Target, a pyridine nucleotide-disulfide oxidoreductase family protein (possibly a single domain of it): MRNDYRNAIRDLIHRNLQQNNIQNLIVWEIKDDESQDPSLLSLKLYGSRNHIDAVLVACGVNGVWEKLPLNKVAFPRLVDLLRLQKEYLQDN

Starting design, an 88-residue minibinder: SPKFAFSLAELIEIYTRSIEKFAVEEAGLSRAEAREVMEMLRRIARAPPGAQKRLERQLERRFPQLFRPGSESARLLRQSFDVIASAN

Computed backbone of the complex, before any changes:
């Protein structure tokens, strides 16, 4: 379920911050070109434009039309993101 | 929807808490030694740019076990110093 997947991303980031495990996250300073193009940020973080949901959730925005904050933001690492996709999105 | 965006001060504190954890768990420092590490890290974060490198070396001389290649504490220290340097 897409909402369950987005909630799992949020929970993963939150848990790592609460447990002082910043090493399990990617800290990225969002630049002007990225703030207006979440798919570009997905490409830079993950090597693929297919992880926009992780970008939106970490930035606290609801859609690709919203400007991302020009801040240092914590994102999930790719390995964890792929695990959550397998758990919450069907392979077929 | 909550955001996971940070001010410089918030981010430095997050790295400092993670380094404290690995100072005890990975490097075997006592709680008193870990508190000393925390104080030295906070001093580095407040330092003018010209003093930052010297203070980093003081930390390394005092607690070389935190800087062991391949350790999590060394990786986190490097990331924390990069964050501080980018703000100056």
């Amino acid at each position: 379920m897409r909402n369950d997947y987005r909630n799992a991303i949020r929970d993963l980031i939150h848990r790592n911050l609460q447990q002082n495990n910043i090493q399990n996250l990617i800290v990225w300073e969002i630049k002007d070109d990225e703030s207006q193009d979440p798919s570009l940020l997905s490409l830079k973080l993950y090597g693929s434009r297919n992880h926009i949901d992780a970008v939106l959730v970490a930035c606290g925005v609801n859609g690709v039309w919203e400007k991302l904050p020009l801040n240092k933001v914590a994102f999930p690492r790719l390995v964890d993101l792929l695990r959550l996709q397998k758990e919450y999105l069907q392979d077929n | 929807s909550p955001k996971f965006a940070f001010s410089l001060a918030e981010l430095i504190e997050i790295y400092t808490r993670s380094i404290e954890k690995f100072a005890v768990e990975e490097a075997g420092l006592s709680r008193a030694e870990a508190r000393e590490v925390m104080e030295m890290l906070r001093r580095i974060a407040r330092a003018p740019p010209g003093a930052q490198k010297r203070l980093e070396r003081q930390l390394e001389r005092r607690f070389p076990q935190l800087f062991r290649p391949g350790s999590e504490s060394a990786r986190l220290l490097r990331q924390s110093f990069d964050v501080i340097a980018s703000a100056n």

The site spanned helices, strands and loops of the target. In the binder's N-terminal loop, F4 lay against target R10, I13, H14, L17 and A58, while the backbone hydrogen-bonded to target A58, K72 and A74. Binder helix 1 ran from target V27 and K72 to the stretch from N20 to Q23, and helix 4 also reached Q23.

All structures and effects on binding described here were computed rather than measured. Each variant was made from the best design so far, the incumbent, and compared with it.

## Variant 1: K to G at position 3

Binder K3, in the N-terminal loop, rested against target C59. Its mutation to G was predicted to be strongly affinity-enhancing and was carried forward. G3 only grazed target V57 through G60, so new contacts did not explain the gain. Glycine may have let the loop adopt a backbone shape that better seated neighbouring F4.

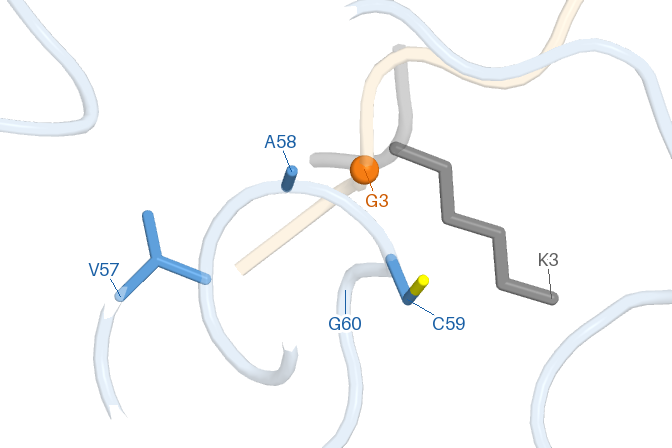
K to G at position 3, with the old side chain in gray, the new residue in orange and target V57, A58, C59 and G60 in blue. Throughout, dashed lines are the polar contacts of just the one model drawn; the text goes by what most predictions agree on, which may be fewer bonds.

## Variant 2: F to Y at position 4

Binder F4 sat among target R10, I13, H14, L17 and A58. With Y in its place, the design was predicted to be a much weaker binder than the incumbent and was set aside. Y4 kept the backbone hydrogen bonds and added a bond to the backbone of target R10, but lost the packing against A58. The hydroxyl may have been costly to accommodate in this pocket.

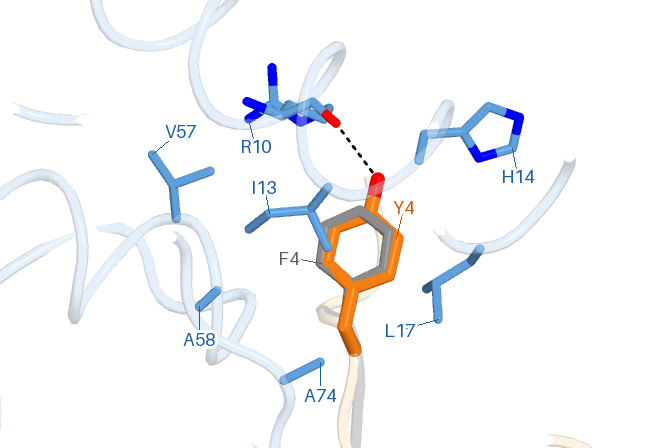
F to Y at position 4, shown with target R10, I13, H14, L17 and A58.

## Variant 3: K to Q at position 21

Binder K21, in helix 1, hydrogen-bonded to target N21. Benchmarked against the incumbent, the Q variant ranked far lower for predicted binding. It could not be placed reliably on the target, so its contacts were unknown. Lysine's length or positive charge may have mattered.

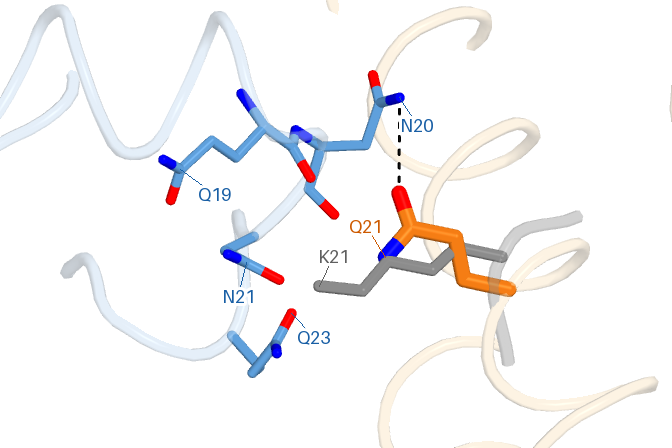
K to Q at position 21, shown with target Q19, N20, N21 and Q23.

## Variant 4: F to A at position 4

This mutation removed the binder ring that lay between target A58 and the helix bearing I13, H14 and L17. It was annotated computationally as strongly affinity-reducing. No dependable binding geometry emerged, but a methyl group would probably leave much of the pocket empty.

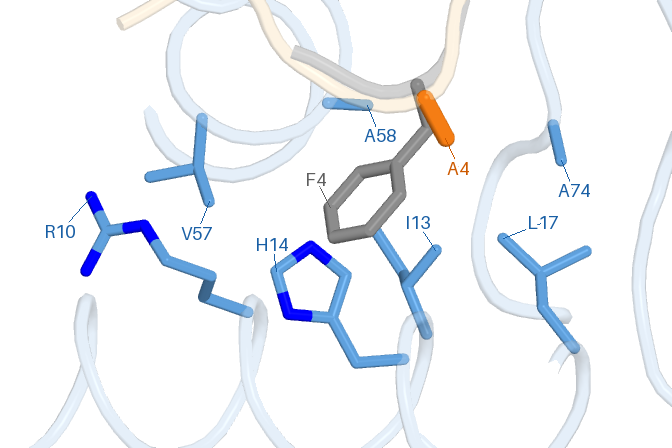
F to A at position 4, with target R10, I13, H14, L17 and A58.

## Variant 5: L to E at position 11

Binder L11, in helix 1, made nonpolar contact with target V27 and K72. The E variant was modelled as a weaker binder than the incumbent. E11 formed a salt bridge with K72 but gave up V27. Binder F6 picked up target V27, K72 and V73, while binder F6 and I14 both lost target L17. The charge pair apparently did not repay the disturbed hydrophobic packing.

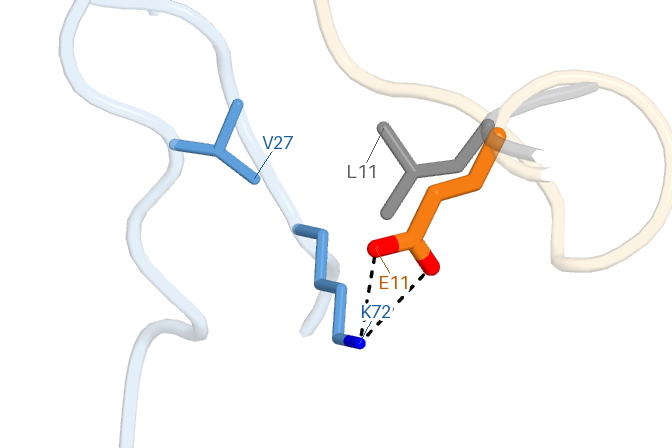
L to E at position 11, beside target V27 and K72.

## Variant 6: E to I at position 72

Binder E72, in helix 4, made only marginal contact with target Q23. Against the incumbent, the I variant ranked higher for predicted binding and replaced it. I72 settled against Q23, although binder F6 lost its contact with target A74. A branched, nonpolar side chain probably covered Q23 better than a carboxylate that favors water.

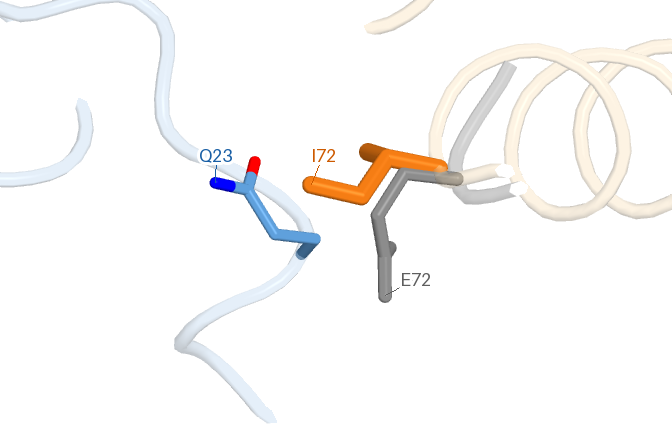
E to I at position 72, beside target Q23.

## Variant 7: F to A at position 4

In the incumbent, now carrying G3 and I72, binder F4 still contacted target R10, I13, H14, L17 and A58. Mutation to A was predicted to be sharply affinity-reducing in this background too. The bound arrangement was again uncertain, consistent with the ring serving as an anchor.

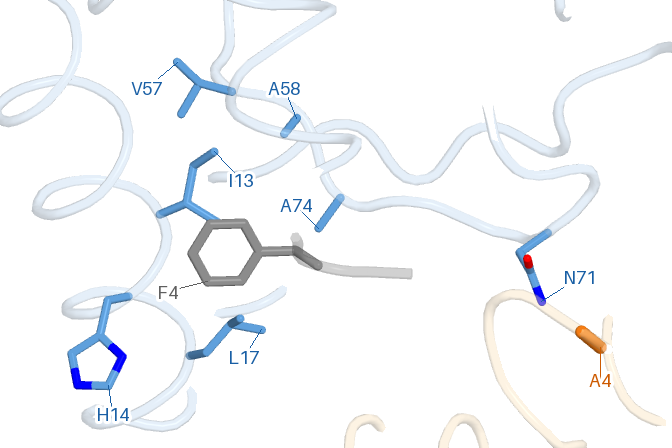
F to A at position 4, laid onto the earlier design's pose, with target I13, H14, L17 and A58.

## Variant 8: F to Y at position 4

The same binder F4, between target A58 and the helix from R10 to L17, was next changed to Y. This variant was expected to bind much more weakly than the incumbent. Y4 again bonded to the backbone of target R10 and this time kept its packing against A58. Lost packing therefore could not explain both tyrosine results, and the cost of burying a hydroxyl seemed more likely.

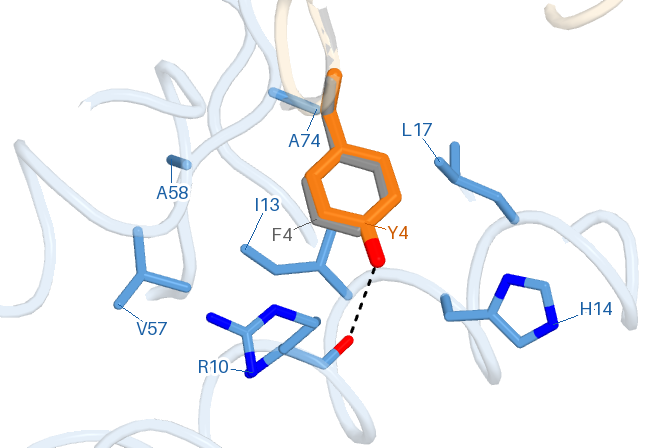
F to Y at position 4, among target R10, I13, H14, L17, A58 and A74.

## Variant 9: L to D at position 8

Binder L8, early in helix 1, had no persistent contact with the target. Compared with the incumbent, the D variant ranked far higher for predicted binding and was adopted. D8 formed a salt bridge with target K72. Unlike E at position 11, it engaged that lysine without sacrificing an existing hydrophobic contact, which plausibly explained the difference.

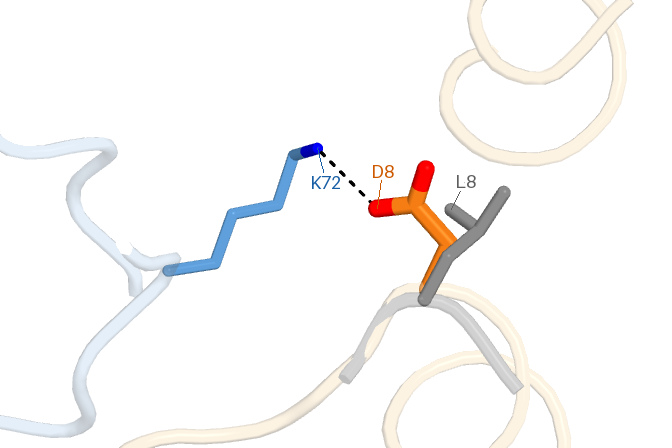
L to D at position 8, beside target K72.

## Variant 10: A to Y at position 5

Binder A5, in the N-terminal loop, lay against target P69 and N71. Mutation to Y was computed to be roughly affinity-neutral and was not kept. Y5 contacted the same residues, suggesting that there was room for a ring but little for it to gain.

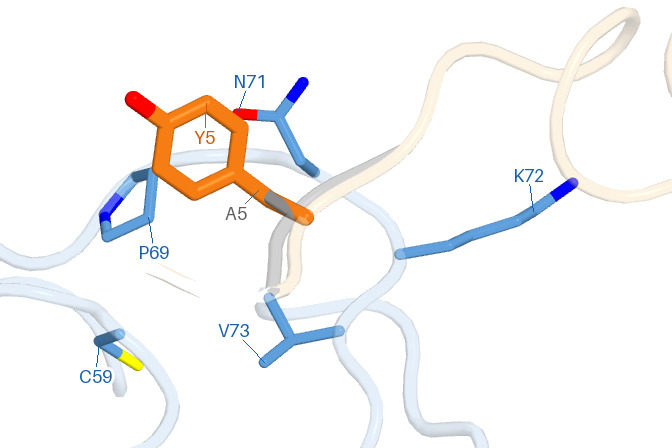
A to Y at position 5, with target C59, P69, N71, K72 and V73.

## Variant 11: K to S at position 21

In the incumbent, binder K21 lay along target N20 and hydrogen-bonded to N21 and the backbone of Q19. The S variant was predicted to be a far weaker binder. S21 held no lasting contact, probably because it was too short to reach. Elsewhere, binder V83 gained contact with target K72, and binder A5 lost target P69.

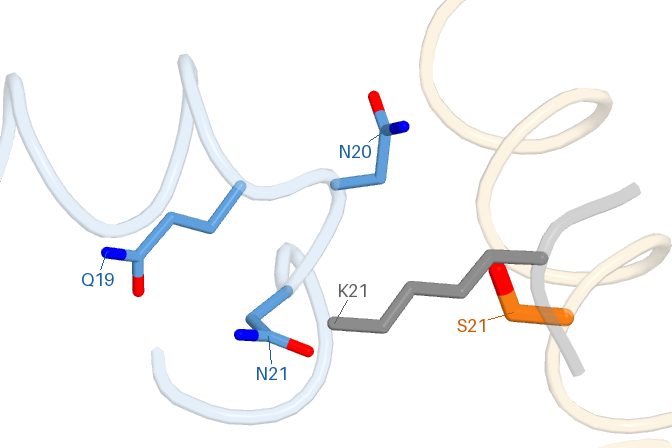
K to S at position 21, with target Q19, N20 and N21.

## Variant 12: F to I at position 4

This mutation put a branched aliphatic side chain where binder F4 met target R10, I13, H14, L17 and A58. Benchmarked against the incumbent, it ranked far lower for modelled binding. I4 retained only the packing against H14 and the backbone bond to A58, although binder F6 regained target A74. Hydrophobicity alone seemed insufficient without the phenyl ring's size and flat shape.

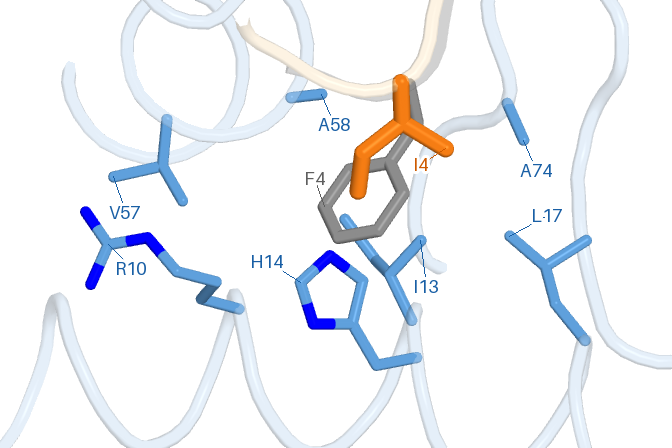
F to I at position 4, with target R10, I13, H14, L17, A58 and A74.

## Variant 13: K to T at position 21

Binder K21, which spanned target Q19, N20 and N21, was changed to T. The computed annotation was strongly affinity-reducing. T21 merely brushed N20, and binder A5 again lost target P69. Together with the Q and S variants, this suggested that polarity could not substitute for lysine's long reach and charged tip.

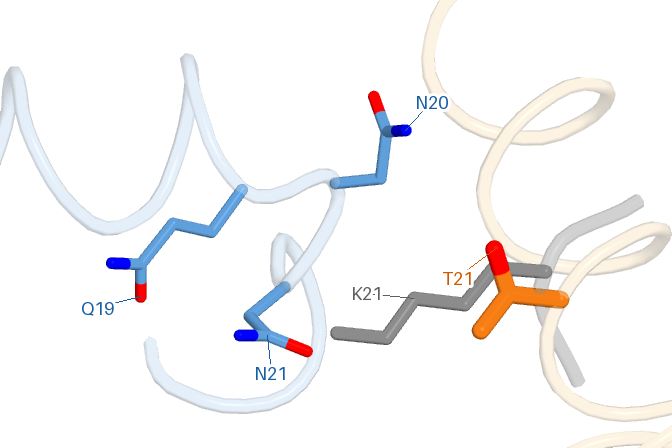
K to T at position 21, with target Q19, N20 and N21.

## Variant 14: S to A at position 18

Binder S18, in helix 1, rested on target N20 and hydrogen-bonded to its backbone. The A variant was predicted to be about as effective a binder as the incumbent, which stayed in place. A18 lacked the bond and only skimmed target N20 and I22. That bond apparently contributed little net benefit, perhaps because water could satisfy the same groups.

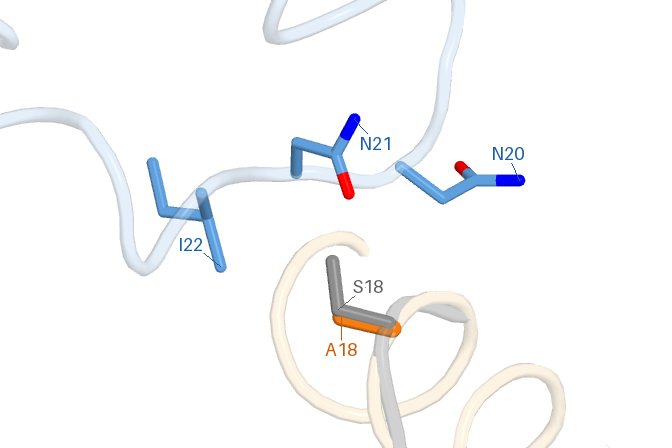
S to A at position 18, with target N20, N21 and I22.

## Variant 15: R to I at position 17

Binder R17, in helix 1, made glancing contact with target N20. Relative to the incumbent, the I variant ranked far lower for predicted binding. It yielded no trustworthy placement on the target, and so faint an original contact did not explain the drop. An effect on the binder's helix or overall charge was possible.

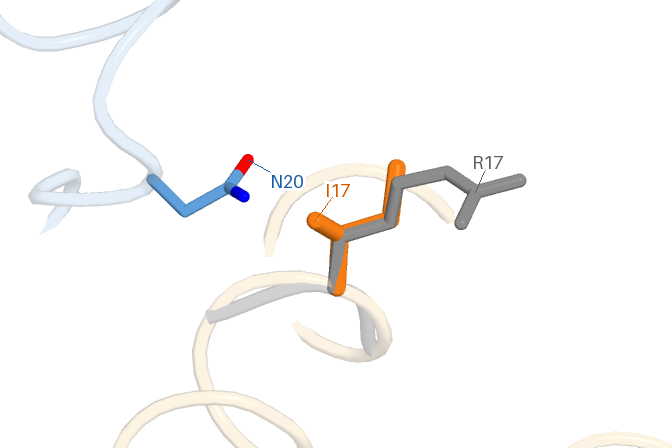
R to I at position 17, laid onto the earlier design's pose, with target N20.

## Variant 16: A to N at position 5

Binder A5, against target P69 and N71, was replaced by the polar N. The mutation was predicted to be essentially affinity-neutral and was not retained. N5 kept contact with N71 but not P69. As with Y, side-chain identity appeared to matter little here.

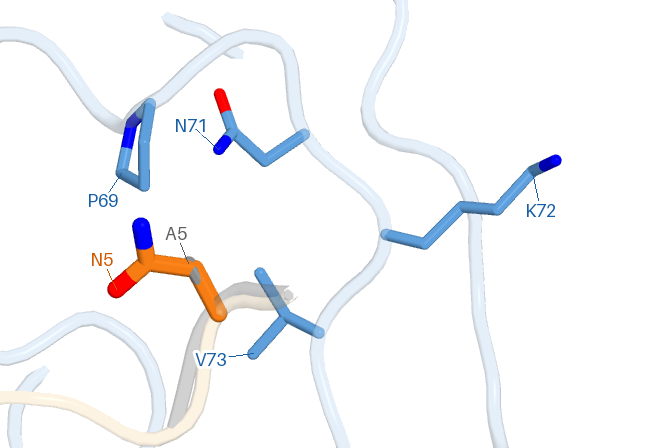
A to N at position 5, with target P69, N71, K72 and V73.

## Variant 17: S to N at position 1

Binder S1 lay at the fringe of target R10 and G60. The N variant was modelled as a binder on a par with the incumbent and was not carried forward. N1 made closer contact with R10, but a chain end may be too mobile to profit from it.

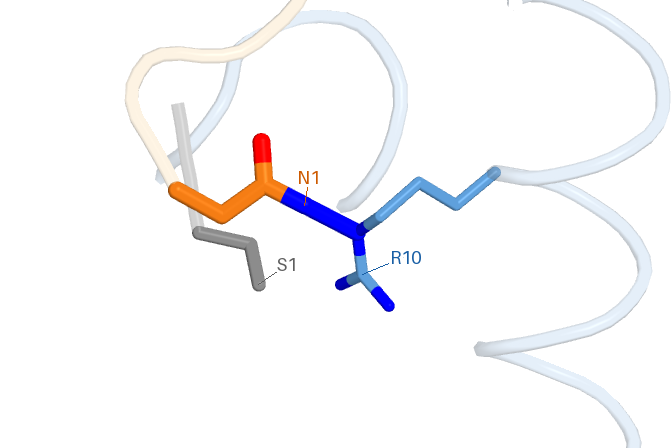
S to N at position 1, beside target R10.

## Variant 18: S to R at position 86

Binder S86, in helix 4, lightly touched target K72. Set against the incumbent, the R variant ranked about equally for predicted binding, and S was kept. R86 formed a salt bridge with target E29. Solvent exposure or the cost of ordering a long side chain may have offset that attraction.

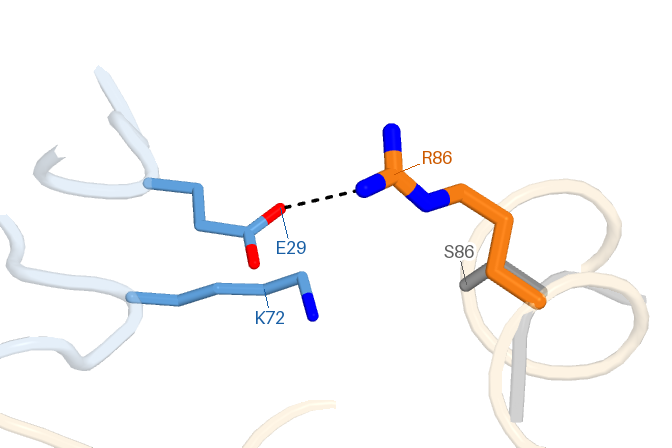
S to R at position 86, with target E29 and K72.

## Variant 19: F to Y at position 22

Binder F22, in helix 1, leaned on target Q23. Mutation to Y was computed to be approximately affinity-neutral, leaving the incumbent unchanged. Y22 preserved the packing and added hydrogen bonds to target N21 and Q23. This polar surface seemed to accept a hydroxyl, though the new bonds may only have replaced bonds to water.

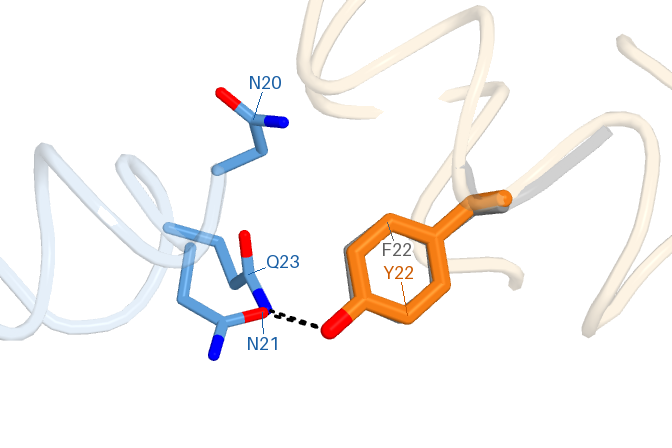
F to Y at position 22, with target N20, N21 and Q23.

## The resulting design

The best design combined K to G at position 3, L to D at position 8 and E to I at position 72. It ranked far above the start for predicted binding, and its interface was modelled with confidence.

Final sequence: SPGFAFSDAELIEIYTRSIEKFAVEEAGLSRAEAREVMEMLRRIARAPPGAQKRLERQLERRFPQLFRPGSISARLLRQSFDVIASAN

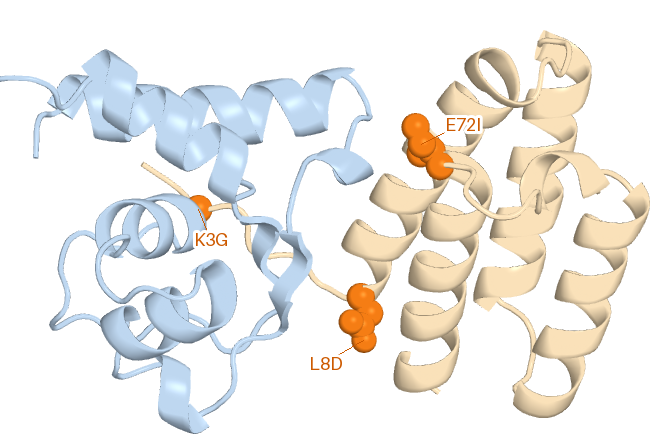
The whole final complex, with the target in pale blue, the binder in pale orange and side chains that differ from the start as orange spheres.

## What the predictions favored

The predictions favored F at binder position 4, filling the pocket of target R10, I13, H14, L17 and A58, and K at position 21, reaching target Q19 through N21. They also favored G at position 3, an acidic D at position 8 opposite target K72, and nonpolar side chains at positions 11 and 72 against target V27 and Q23, respectively. R was preferred to I at position 17, for reasons the contacts left unclear.

Binder positions 1, 5, 18, 22 and 86 tolerated the mutations tried, and extra hydrogen bonds or a salt bridge among them brought no clear predicted gain. The changes to avoid, by these predictions, were a smaller, aliphatic or hydroxyl-bearing side chain at position 4, a shorter neutral one at position 21, I at position 17, and a charge pair gained at the expense of hydrophobic packing at position 11.